Comparing antibody variants against a Bacteroidota HMA domain

The target is an HMA domain-containing protein from Bacteroidota, and the sequence used here may represent one domain of it. The binder, an antibody Fv, sits on a polar, lysine-rich site formed mainly by strands and their adjoining loops.

Target sequence: METKTFTFKTNINCGGCIAKVTPFLDEVKGISNWNVDTENKNKILTVVSDGITESEVIDTVQKAGFKIETI

Starting antibody: VH: EVQLVQSGAEVKKPGESLKISCKGSGYTFTDYYIGWVRQMPGKGLEWMGYIDLDDSETRYSEKFKVQVTISADKSISTAYLQWSSLKASDTAMYYCARYKMDGAYPTGLDVWGQGTLVTVSS VL: DIVMTQTPLSLSVTPGQPASISCRSSQSLKENPNFQLLHWYLQKPGQSPQLLIYEASNRYSGVPDRFSGSGSGTDFTLKISRVEAEDVGVYYCMQTLEEVHTFGQGTKVEIK

Predicted starting complex, target first:
């Protein structure tokens, strides 16, 4: 079974935004790891998938109240 | 204090070239887009285009794409709007403005320059 | 290009009365109904435009709370709950959804 890494540009701007999105992403089965690079101007979210799709990640982040799109 | 300061008013003749400037201060210049907006006498606002100051990518309104060039010199925090050959119909007020950024996404124009009046007449 | 249509184009208001300005886009916002890339500006006589509302409903810093924005999809509204003399000028909406950004044609607000 092969893990996949997805990258997205977002508006997850700061530590407060990360705290808001964290419970949403942490509840998703199939995400083995994730990180937001808030020092990048595009606020890059990186997700290591163990079974989740890009579309499911997008839906999750949108439910948390943020914008996201594939790179 | 975040500011955009534009170069002074210009009086030009048809056929002359012109480059006007917009200097940003009080913030990290390369984290933002700068847009250019035309306002002809007595008319509304017209979006001309922008520059992403991180990678120097530009986007133009189709109306202005061949009429002007948008550029920047990052080392002096300055954006430019440039004509190679002015026409009388270019007589207008020209504003630069900074896009408020929401992560990767440009939103409203939150900081505006004072405007540069360009008058083109024989 | 997304066309932004404002109504009315001119509005004459008695001081202290409410005012409402509509902005309609030729296309729906594509991707996220919870994140509307529609912004409102005021240009007072002789001045540069100033940002009032960003992302449909967020009041920019320093903007009085009598200004509010609402709407989604193609239909957006700016409301002024009680018009004051300092609110005169031309109001513009602008979309930044696509790479090419566009303004509405403007709504002139006057005191009668």
């Amino acid at each position: 079974m092969e893990t996949k890494t997805f990258t997205f540009k977002t508006n997850i701007n700061c530590g407060g935004c990360i705290a808001k999105v964290t419970p949403f992403l942490d509840e998703v089965k199939g995400i083995s790891n994730w990180n937001v690079d808030t020092e990048n101007k595009n606020k890059i979210l990186t997700v290591v998938s163990d079974g989740i799709t890009e579309s499911e990640v997008i839906d999750t982040v949108q439910k948390a109240g943020f914008k996201i799109e594939t790179i | 204090e975040v500011q955009l300061v534009q170069s002074g008013a210009e009086v030009k003749k048809p056929g002359e070239s012109l480059k006007i400037s917009c200097k940003g201060s009080g913030y990290t210049f390369t984290d933002y887009y700068i847009g250019w907006v035309r306002q002809m006498p007595g008319k509304g606002l017209e979006w001309m285009g922008y520059i992403d100051l991180d990678d120097s990518e530009t986007r133009y309104s189709e109306k202005f794409k061949v009429q002007v060039t948008i550029s920047a010199d990052k080392s002096i925090s300055t954006a430019y709007l440039q004509w190679s050959s002015l026409k009388a119909s270019d007589t207008a007020m020209y504003y630069c403005a900074r896009y408020k950024m929401d992560g990767a996404y440009p939103t409203g124009l939150d900081v505006w320059g004072q405007g540069t009046l360009v008058t083109v007449s024989s | 290009d997304i066309v932004m249509t404002q109504t009315p184009l001119s509005l004459s208001v008695t001081p202290g009365q409410p005012a409402s300005i509509s902005c309609r886009s030729s296309q729906s916002l594509k991707e996220n109904p919870n994140f509307q890339l529609l912004h409102w500006y005021l240009q007072k006589p002789g001045q540069s435009p100033q940002l009032l509302i960003y992302e449909a409903s967020n009041r920019y810093s320093g903007v009085p709370d009598r200004f509010s924005g609402s709407g989604s999809g193609t239909d957006f509204t700016l409301k002024i709950s009680r018009v004051e003399a300092e609110d005169v000028g031309v109001y513009y909406c602008m979309q930044t959804l696509e790479e090419v950004h566009t303004f509405g044609q403007g709504t002139k607000v006057e005191i009668k």

All structures and outcomes here come from computation and may not reflect real binding. Antibody residues carry the prefix H: (heavy chain) or L: (light chain) and are numbered sequentially along each chain, while target residues have no prefix. Each candidate is made from, and compared with, the best design so far, called the parent.

At the start, CDR-H3 lies against K9, T10, N11, N13, N42, K67 and E69. CDR-H2 meets K41, and CDR-L1 rests on K67.

1. The first candidate combines H:Y105F in CDR-H3 with L:F35I in CDR-L1. The tyrosine lies against T10, K67 and E69, and the light-chain phenylalanine against K67. The bottom line on this pair is improved predicted binding, and it becomes the parent. H:F105 keeps the tyrosine's partners and adds K9 and I68. L:I35 only grazes N11 and G65, while nearby L:N32 now meets G65 and hydrogen-bonds to its backbone. Losing the hydroxyl may let the ring settle more fully onto the strands, though neither mutation can be credited alone.

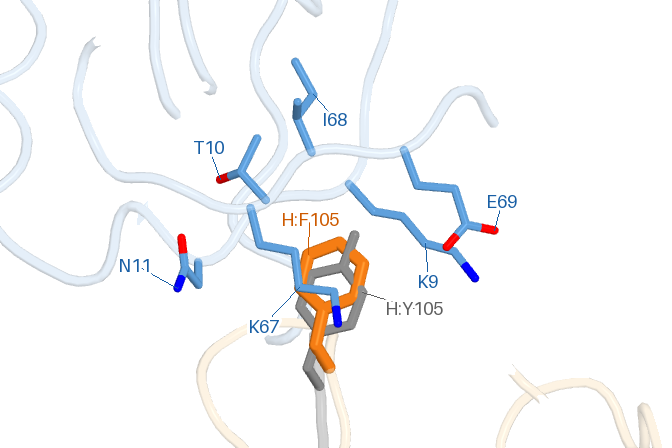
H:Y105F beside K9, T10, K67, I68 and E69, with the old side chain gray, the new one orange and target residues blue. In every panel, a dashed line is a polar contact in that particular model; the text goes by what most predictions agree on, which may be fewer bonds.

2. L:L37E replaces a CDR-L1 leucine that scarcely reaches K67. Relative to the parent, the mutation strengthens the predicted association and is kept. L:E37 forms a salt bridge with K67, as does L:E55 in CDR-L2. A carboxylate probably suits this spot because it can pair with the lysine's charged tip, which leucine cannot do.

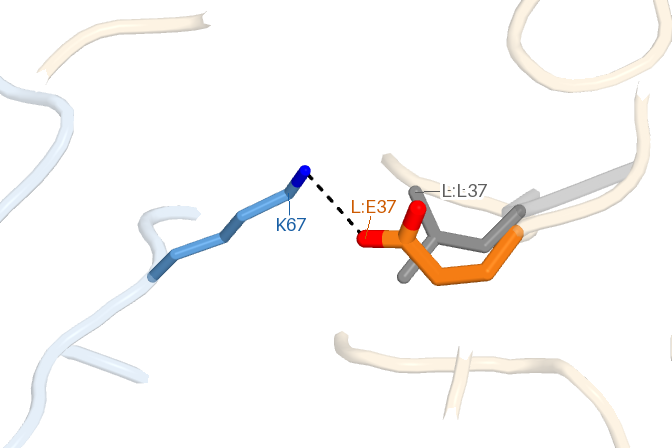
L:L37E next to target K67.

3. H:A104I changes a CDR-H3 alanine that nestles against K9 and N42 and shares a backbone-to-backbone hydrogen bond with T10. Modelled engagement of the target wanes sharply, so the parent stays. The complex cannot be placed reliably, leaving the new contacts unknown. Where backbones approach this closely, there is plausibly no room for a branched side chain.

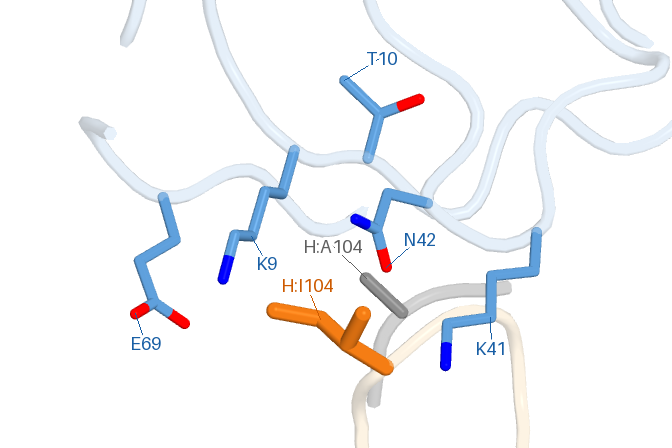
H:A104I with target K9, T10 and N42.

4. L:E31Y comes with L:I35F, which restores the starting residue at that position. In the parent, both CDR-L1 side chains lean on K67. Predicted binding improves, and both mutations are carried forward. L:Y31 stays on K67 and hydrogen-bonds to the I68 backbone, while L:F35 covers G65, F66 and K67. L:N32 loses its bond to G65, and at K41, H:D52 takes over the salt bridge from H:D54 as H:D31 loses contact. The rings may enclose the K67 region better, but their contributions are not separated.

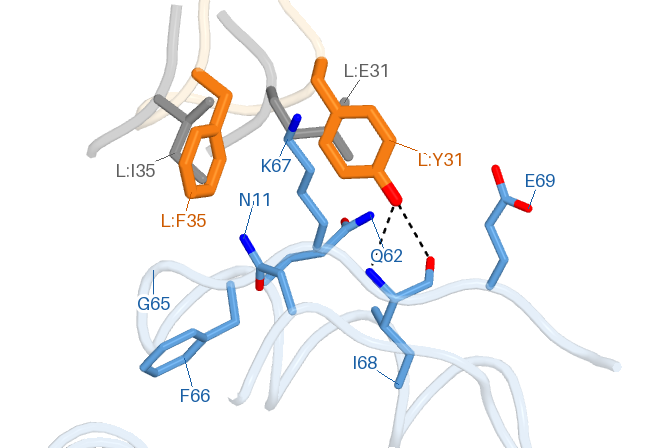
L:I35F and L:E31Y around target G65, F66, K67 and I68.

5. H:D102I is paired with L:Y31L. The CDR-H3 aspartate hydrogen-bonds to N11 and N13, and the tyrosine contacts K67 and the I68 backbone. Introducing the pair greatly lowers predicted affinity, and it is dropped. No dependable bound structure emerges. Isoleucine cannot reproduce the aspartate's side-chain hydrogen bonds, a likely cost, although the leucine may contribute too.

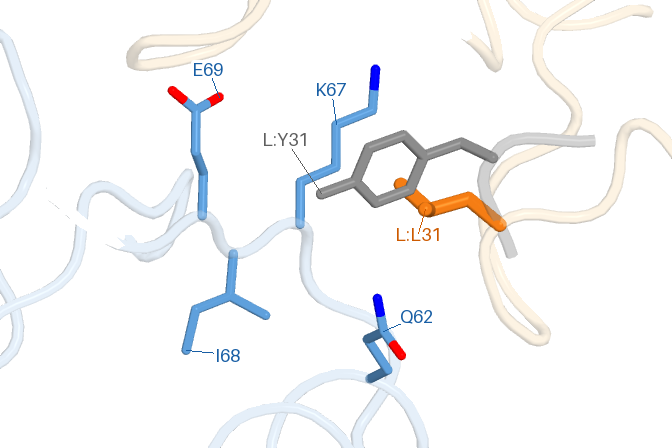
L:Y31L near target Q62, K67, I68 and E69.

6. H:D52L and L:E37Q replace acids that form salt bridges with K41 and K67, respectively. The verdict is poorer predicted binding, and the parent stands. Each new side chain only brushes its lysine. Other acids step in, H:D54 and H:D31 at K41 and H:D102 at K67, apparently without making up the difference. The placement of negative charge seems to matter, though the loss cannot be assigned to either site.

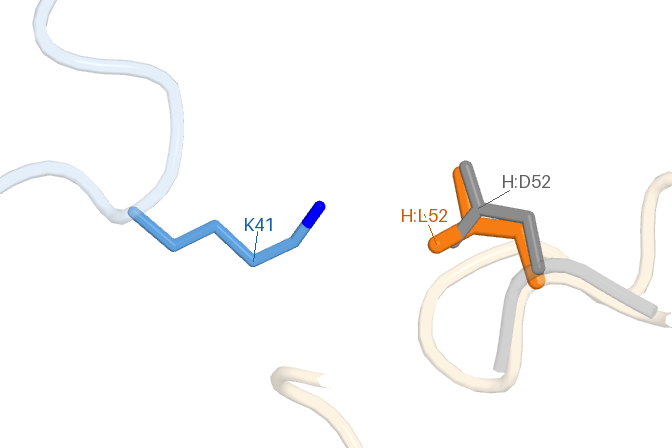
H:D52L next to target K41.

7. H:G103D and L:E37N alter a CDR-H3 glycine whose backbone hydrogen-bonds to N13 and the glutamate paired with K67. Relative to the parent, the computed association is much weaker, and neither is kept. H:D103 contacts N11, hydrogen-bonds to N13 and forms a salt bridge with K43. However, the bonds from H:D102 to N13 and H:A104 to T10 disappear, and L:N37 has no lasting contact. The new interactions probably fail to repay a disturbed CDR-H3 and a lost charge pair.

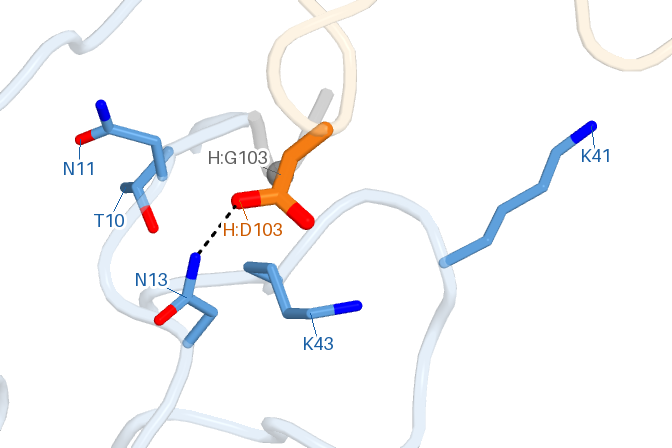
H:G103D among target N11, N13 and K43.

8. H:F105N and L:Y31W replace the ring spanning K9, T10, K67, I68 and E69 and the tyrosine beside K67 and I68. Predicted engagement falls steeply, and the candidate is set aside. Its position on the target is too uncertain to interpret. A small, polar asparagine would be expected to cover the strands poorly, but the bulky tryptophan could also interfere.

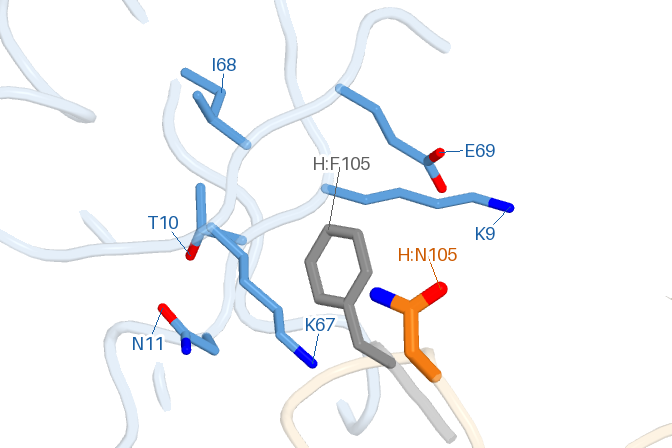
H:F105N with target K9, T10, K67, I68 and E69.

9. H:F105W alone enlarges that same strand-covering ring. Predicted binding deteriorates versus the parent, so phenylalanine remains. Tryptophan retains all the previous partners and also reaches N11, so the contacts do not explain the decline. The larger ring may simply fit less comfortably.

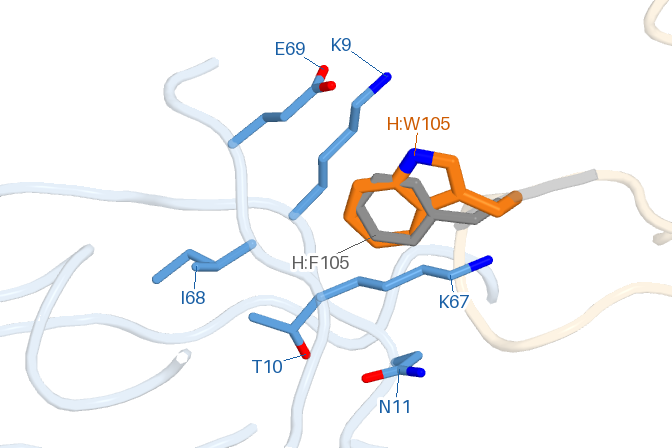
H:F105W with target K9, T10, N11, K67, I68 and E69.

10. H:A104G removes the methyl group facing K9 and N42, while L:Q36N shortens a CDR-L1 residue with no stable target contact. Introducing them leaves predicted affinity about the same, and the parent is retained. H:G104 loses the alanine's packing but keeps the T10 backbone bond and adds a hydrogen bond from its own backbone to K9. L:N36 remains unengaged. Together with the isoleucine result, this suggests that position H:104 mainly needs to be small.

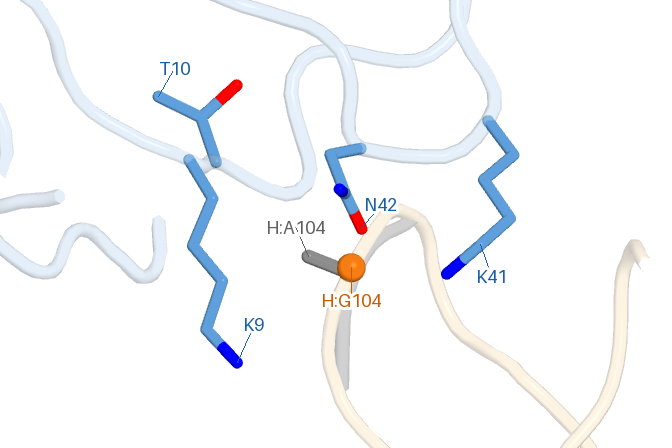
H:A104G beside target K9, T10, K41 and N42.

11. H:L53P changes a CDR-H2 leucine with no regular target partner, and L:Y31F removes the hydroxyl from the tyrosine contacting K67 and I68. The net result is improved predicted binding, making this the new parent. L:F31 stays on K67 without the I68 hydrogen bond. H:P53 has no lasting contact either, but K41 gains a salt bridge from H:D54 and a hydrogen bond from the H:T30 backbone. Proline may shape its loop to better receive K41, although it is not tested alone.

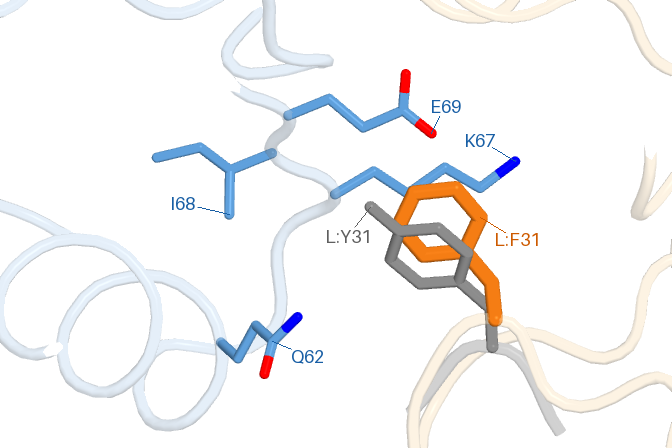
L:Y31F near target Q62, K67, I68 and E69.

12. H:D54Y replaces an aspartate that lies against K41 and pairs with its charge, and L:F31D replaces a ring on K67. Relative to the parent, the modelled association is essentially unaltered, and neither is adopted. Both new residues still touch their lysines. K41 loses the H:D54 salt bridge and the H:T30 bond, while K67 gains a salt bridge from H:D102. These positions may be tolerant, or the changes may offset each other.

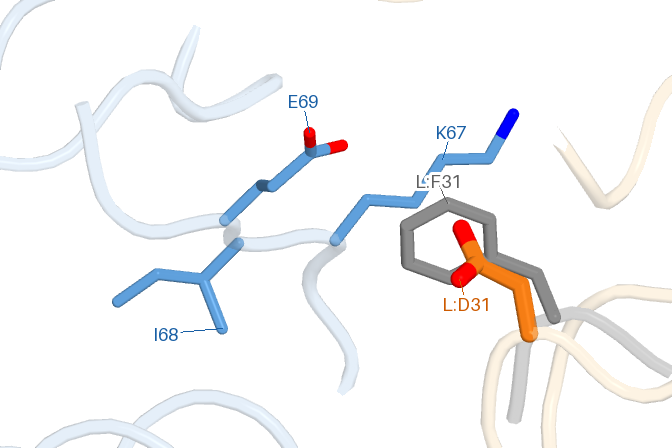
L:F31D beside target K67, I68 and E69.

13. H:D102S shortens and neutralizes the aspartate that rests on N11 and hydrogen-bonds to both N11 and N13. Predicted engagement wanes, so the aspartate stays. Serine keeps only the bond to N11, and neighboring H:G103 also loses its backbone bond to N13. The aspartate probably helps hold this stretch of CDR-H3 against the target loop.

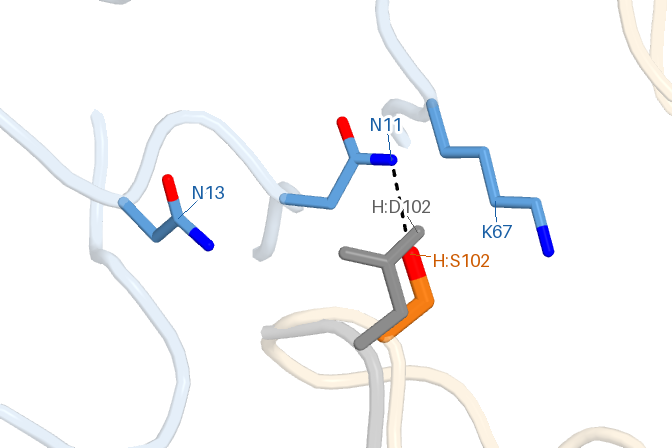
H:D102S with target N11, N13 and K67.

14. H:F105R puts a positive charge in place of the ring spanning K9, T10 and K67 through E69. Computed binding deteriorates severely, and the parent stands. Arginine forms a salt bridge with E69 but sits near the like charge of K67, and CDR-H3 loses its hydrogen bonds to N13 and T10. Repulsion and the missing ring likely outweigh the new charge pair.

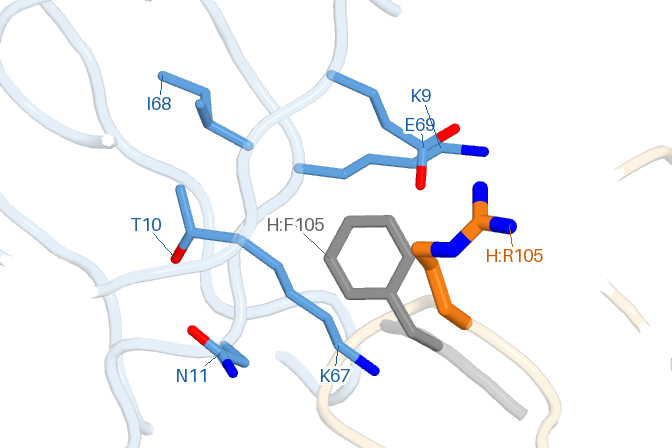
H:F105R among target K9, T10, K67 and E69.

15. H:F105L swaps the same ring on the strands for a smaller, aliphatic side chain. Introducing leucine greatly lowers expected affinity, and it is not kept. It touches K67 and E69 but misses K9, T10 and I68. The bonds to N13 and the H:D54 salt bridge vanish, although other residues gain polar contacts with K9 and K67. Hydrophobicity alone appears insufficient here without phenylalanine's size and flat shape.

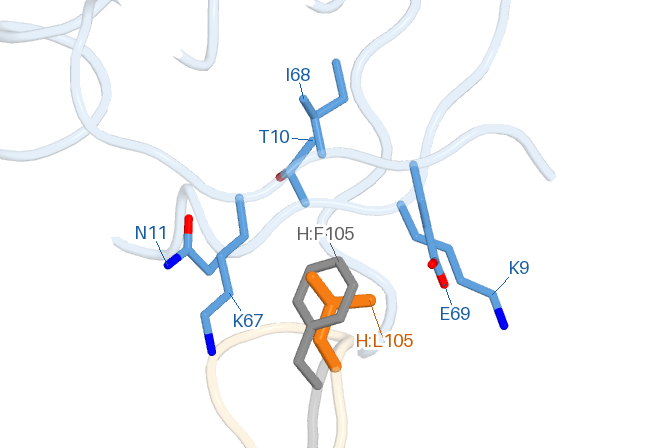
H:F105L with target K9, T10, K67, I68 and E69.

16. L:F31Y and L:F35S change CDR-L1 rings that both rest on K67, the latter also on F66. On balance, predicted binding is about the same, and the parent is retained. L:Y31 keeps K67, regains the I68 backbone bond and reaches Q62. L:S35 only skims K67, while L:N32 gains contact with G65 and a bond to its backbone. These additions may compensate for the missing ring.

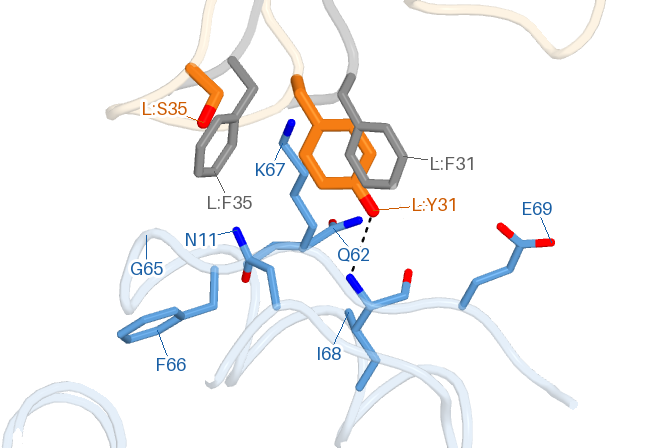
L:F31Y and L:F35S around target Q62, G65, F66, K67 and I68.

17. H:G103T and H:F105H replace the glycine bonded to N13 and the phenylalanine covering the strands. Relative to the parent, the predicted association is far weaker, and both are discarded. No trustworthy bound arrangement is found. Threonine may crowd or strain the loop, and histidine may be too small and polar, but their effects cannot be told apart.

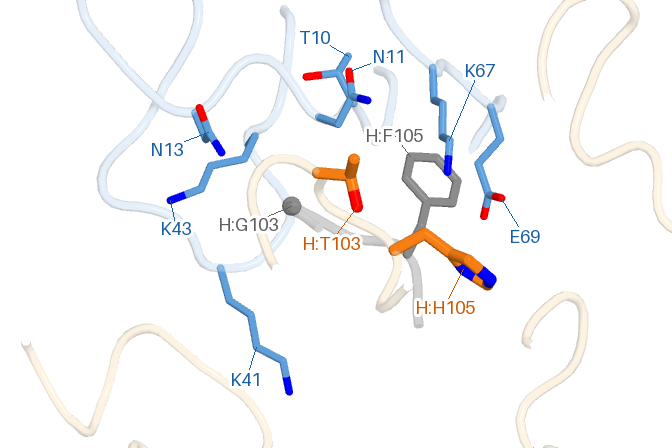
H:G103T and H:F105H with target T10, N11, N13, K67 and E69.

The best design overall is candidate 11, which differs from the start by H:L53P, H:Y105F, L:E31F and L:L37E. It is predicted to bind far better than the starting antibody, and its interface is modelled with confidence.

Final antibody: VH: EVQLVQSGAEVKKPGESLKISCKGSGYTFTDYYIGWVRQMPGKGLEWMGYIDPDDSETRYSEKFKVQVTISADKSISTAYLQWSSLKASDTAMYYCARYKMDGAFPTGLDVWGQGTLVTVSS VL: DIVMTQTPLSLSVTPGQPASISCRSSQSLKFNPNFQELHWYLQKPGQSPQLLIYEASNRYSGVPDRFSGSGSGTDFTLKISRVEAEDVGVYYCMQTLEEVHTFGQGTKVEIK

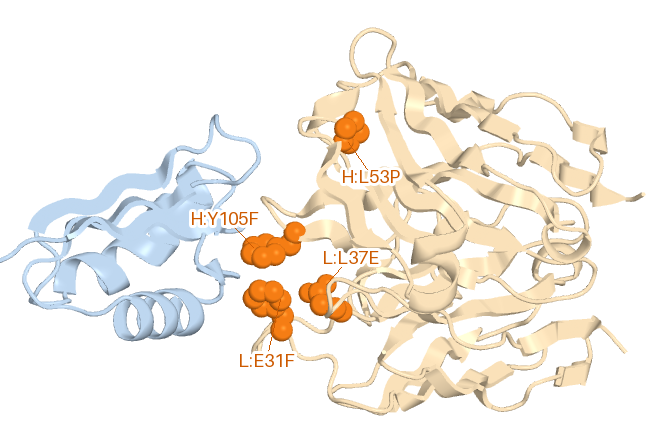
The whole final complex, with the target pale blue, the antibody pale orange and side chains that differ from the start as orange spheres.

Against this target, the predictions favor a closely fitted CDR-H3: aspartate at H:102 for N11 and N13, probably glycine at H:103, a small residue at H:104 for backbone pairing with T10, and phenylalanine at H:105 across the strands. They also favor acids beside the lysines, with L:E37 and L:E55 at K67, and H:D52 and the seemingly more replaceable H:D54 at K41, perhaps helped by H:P53. Rings at L:31 and L:35 suit the K67 region, though each can be exchanged in some combinations at little predicted cost.

The predictions argue against bulk at H:104, against a larger, aliphatic or positive side chain at H:105, and against removing the acid at H:102 or L:37. They also discourage adding contacts at the expense of the hydrogen bonds that hold CDR-H3 to T10 and N13.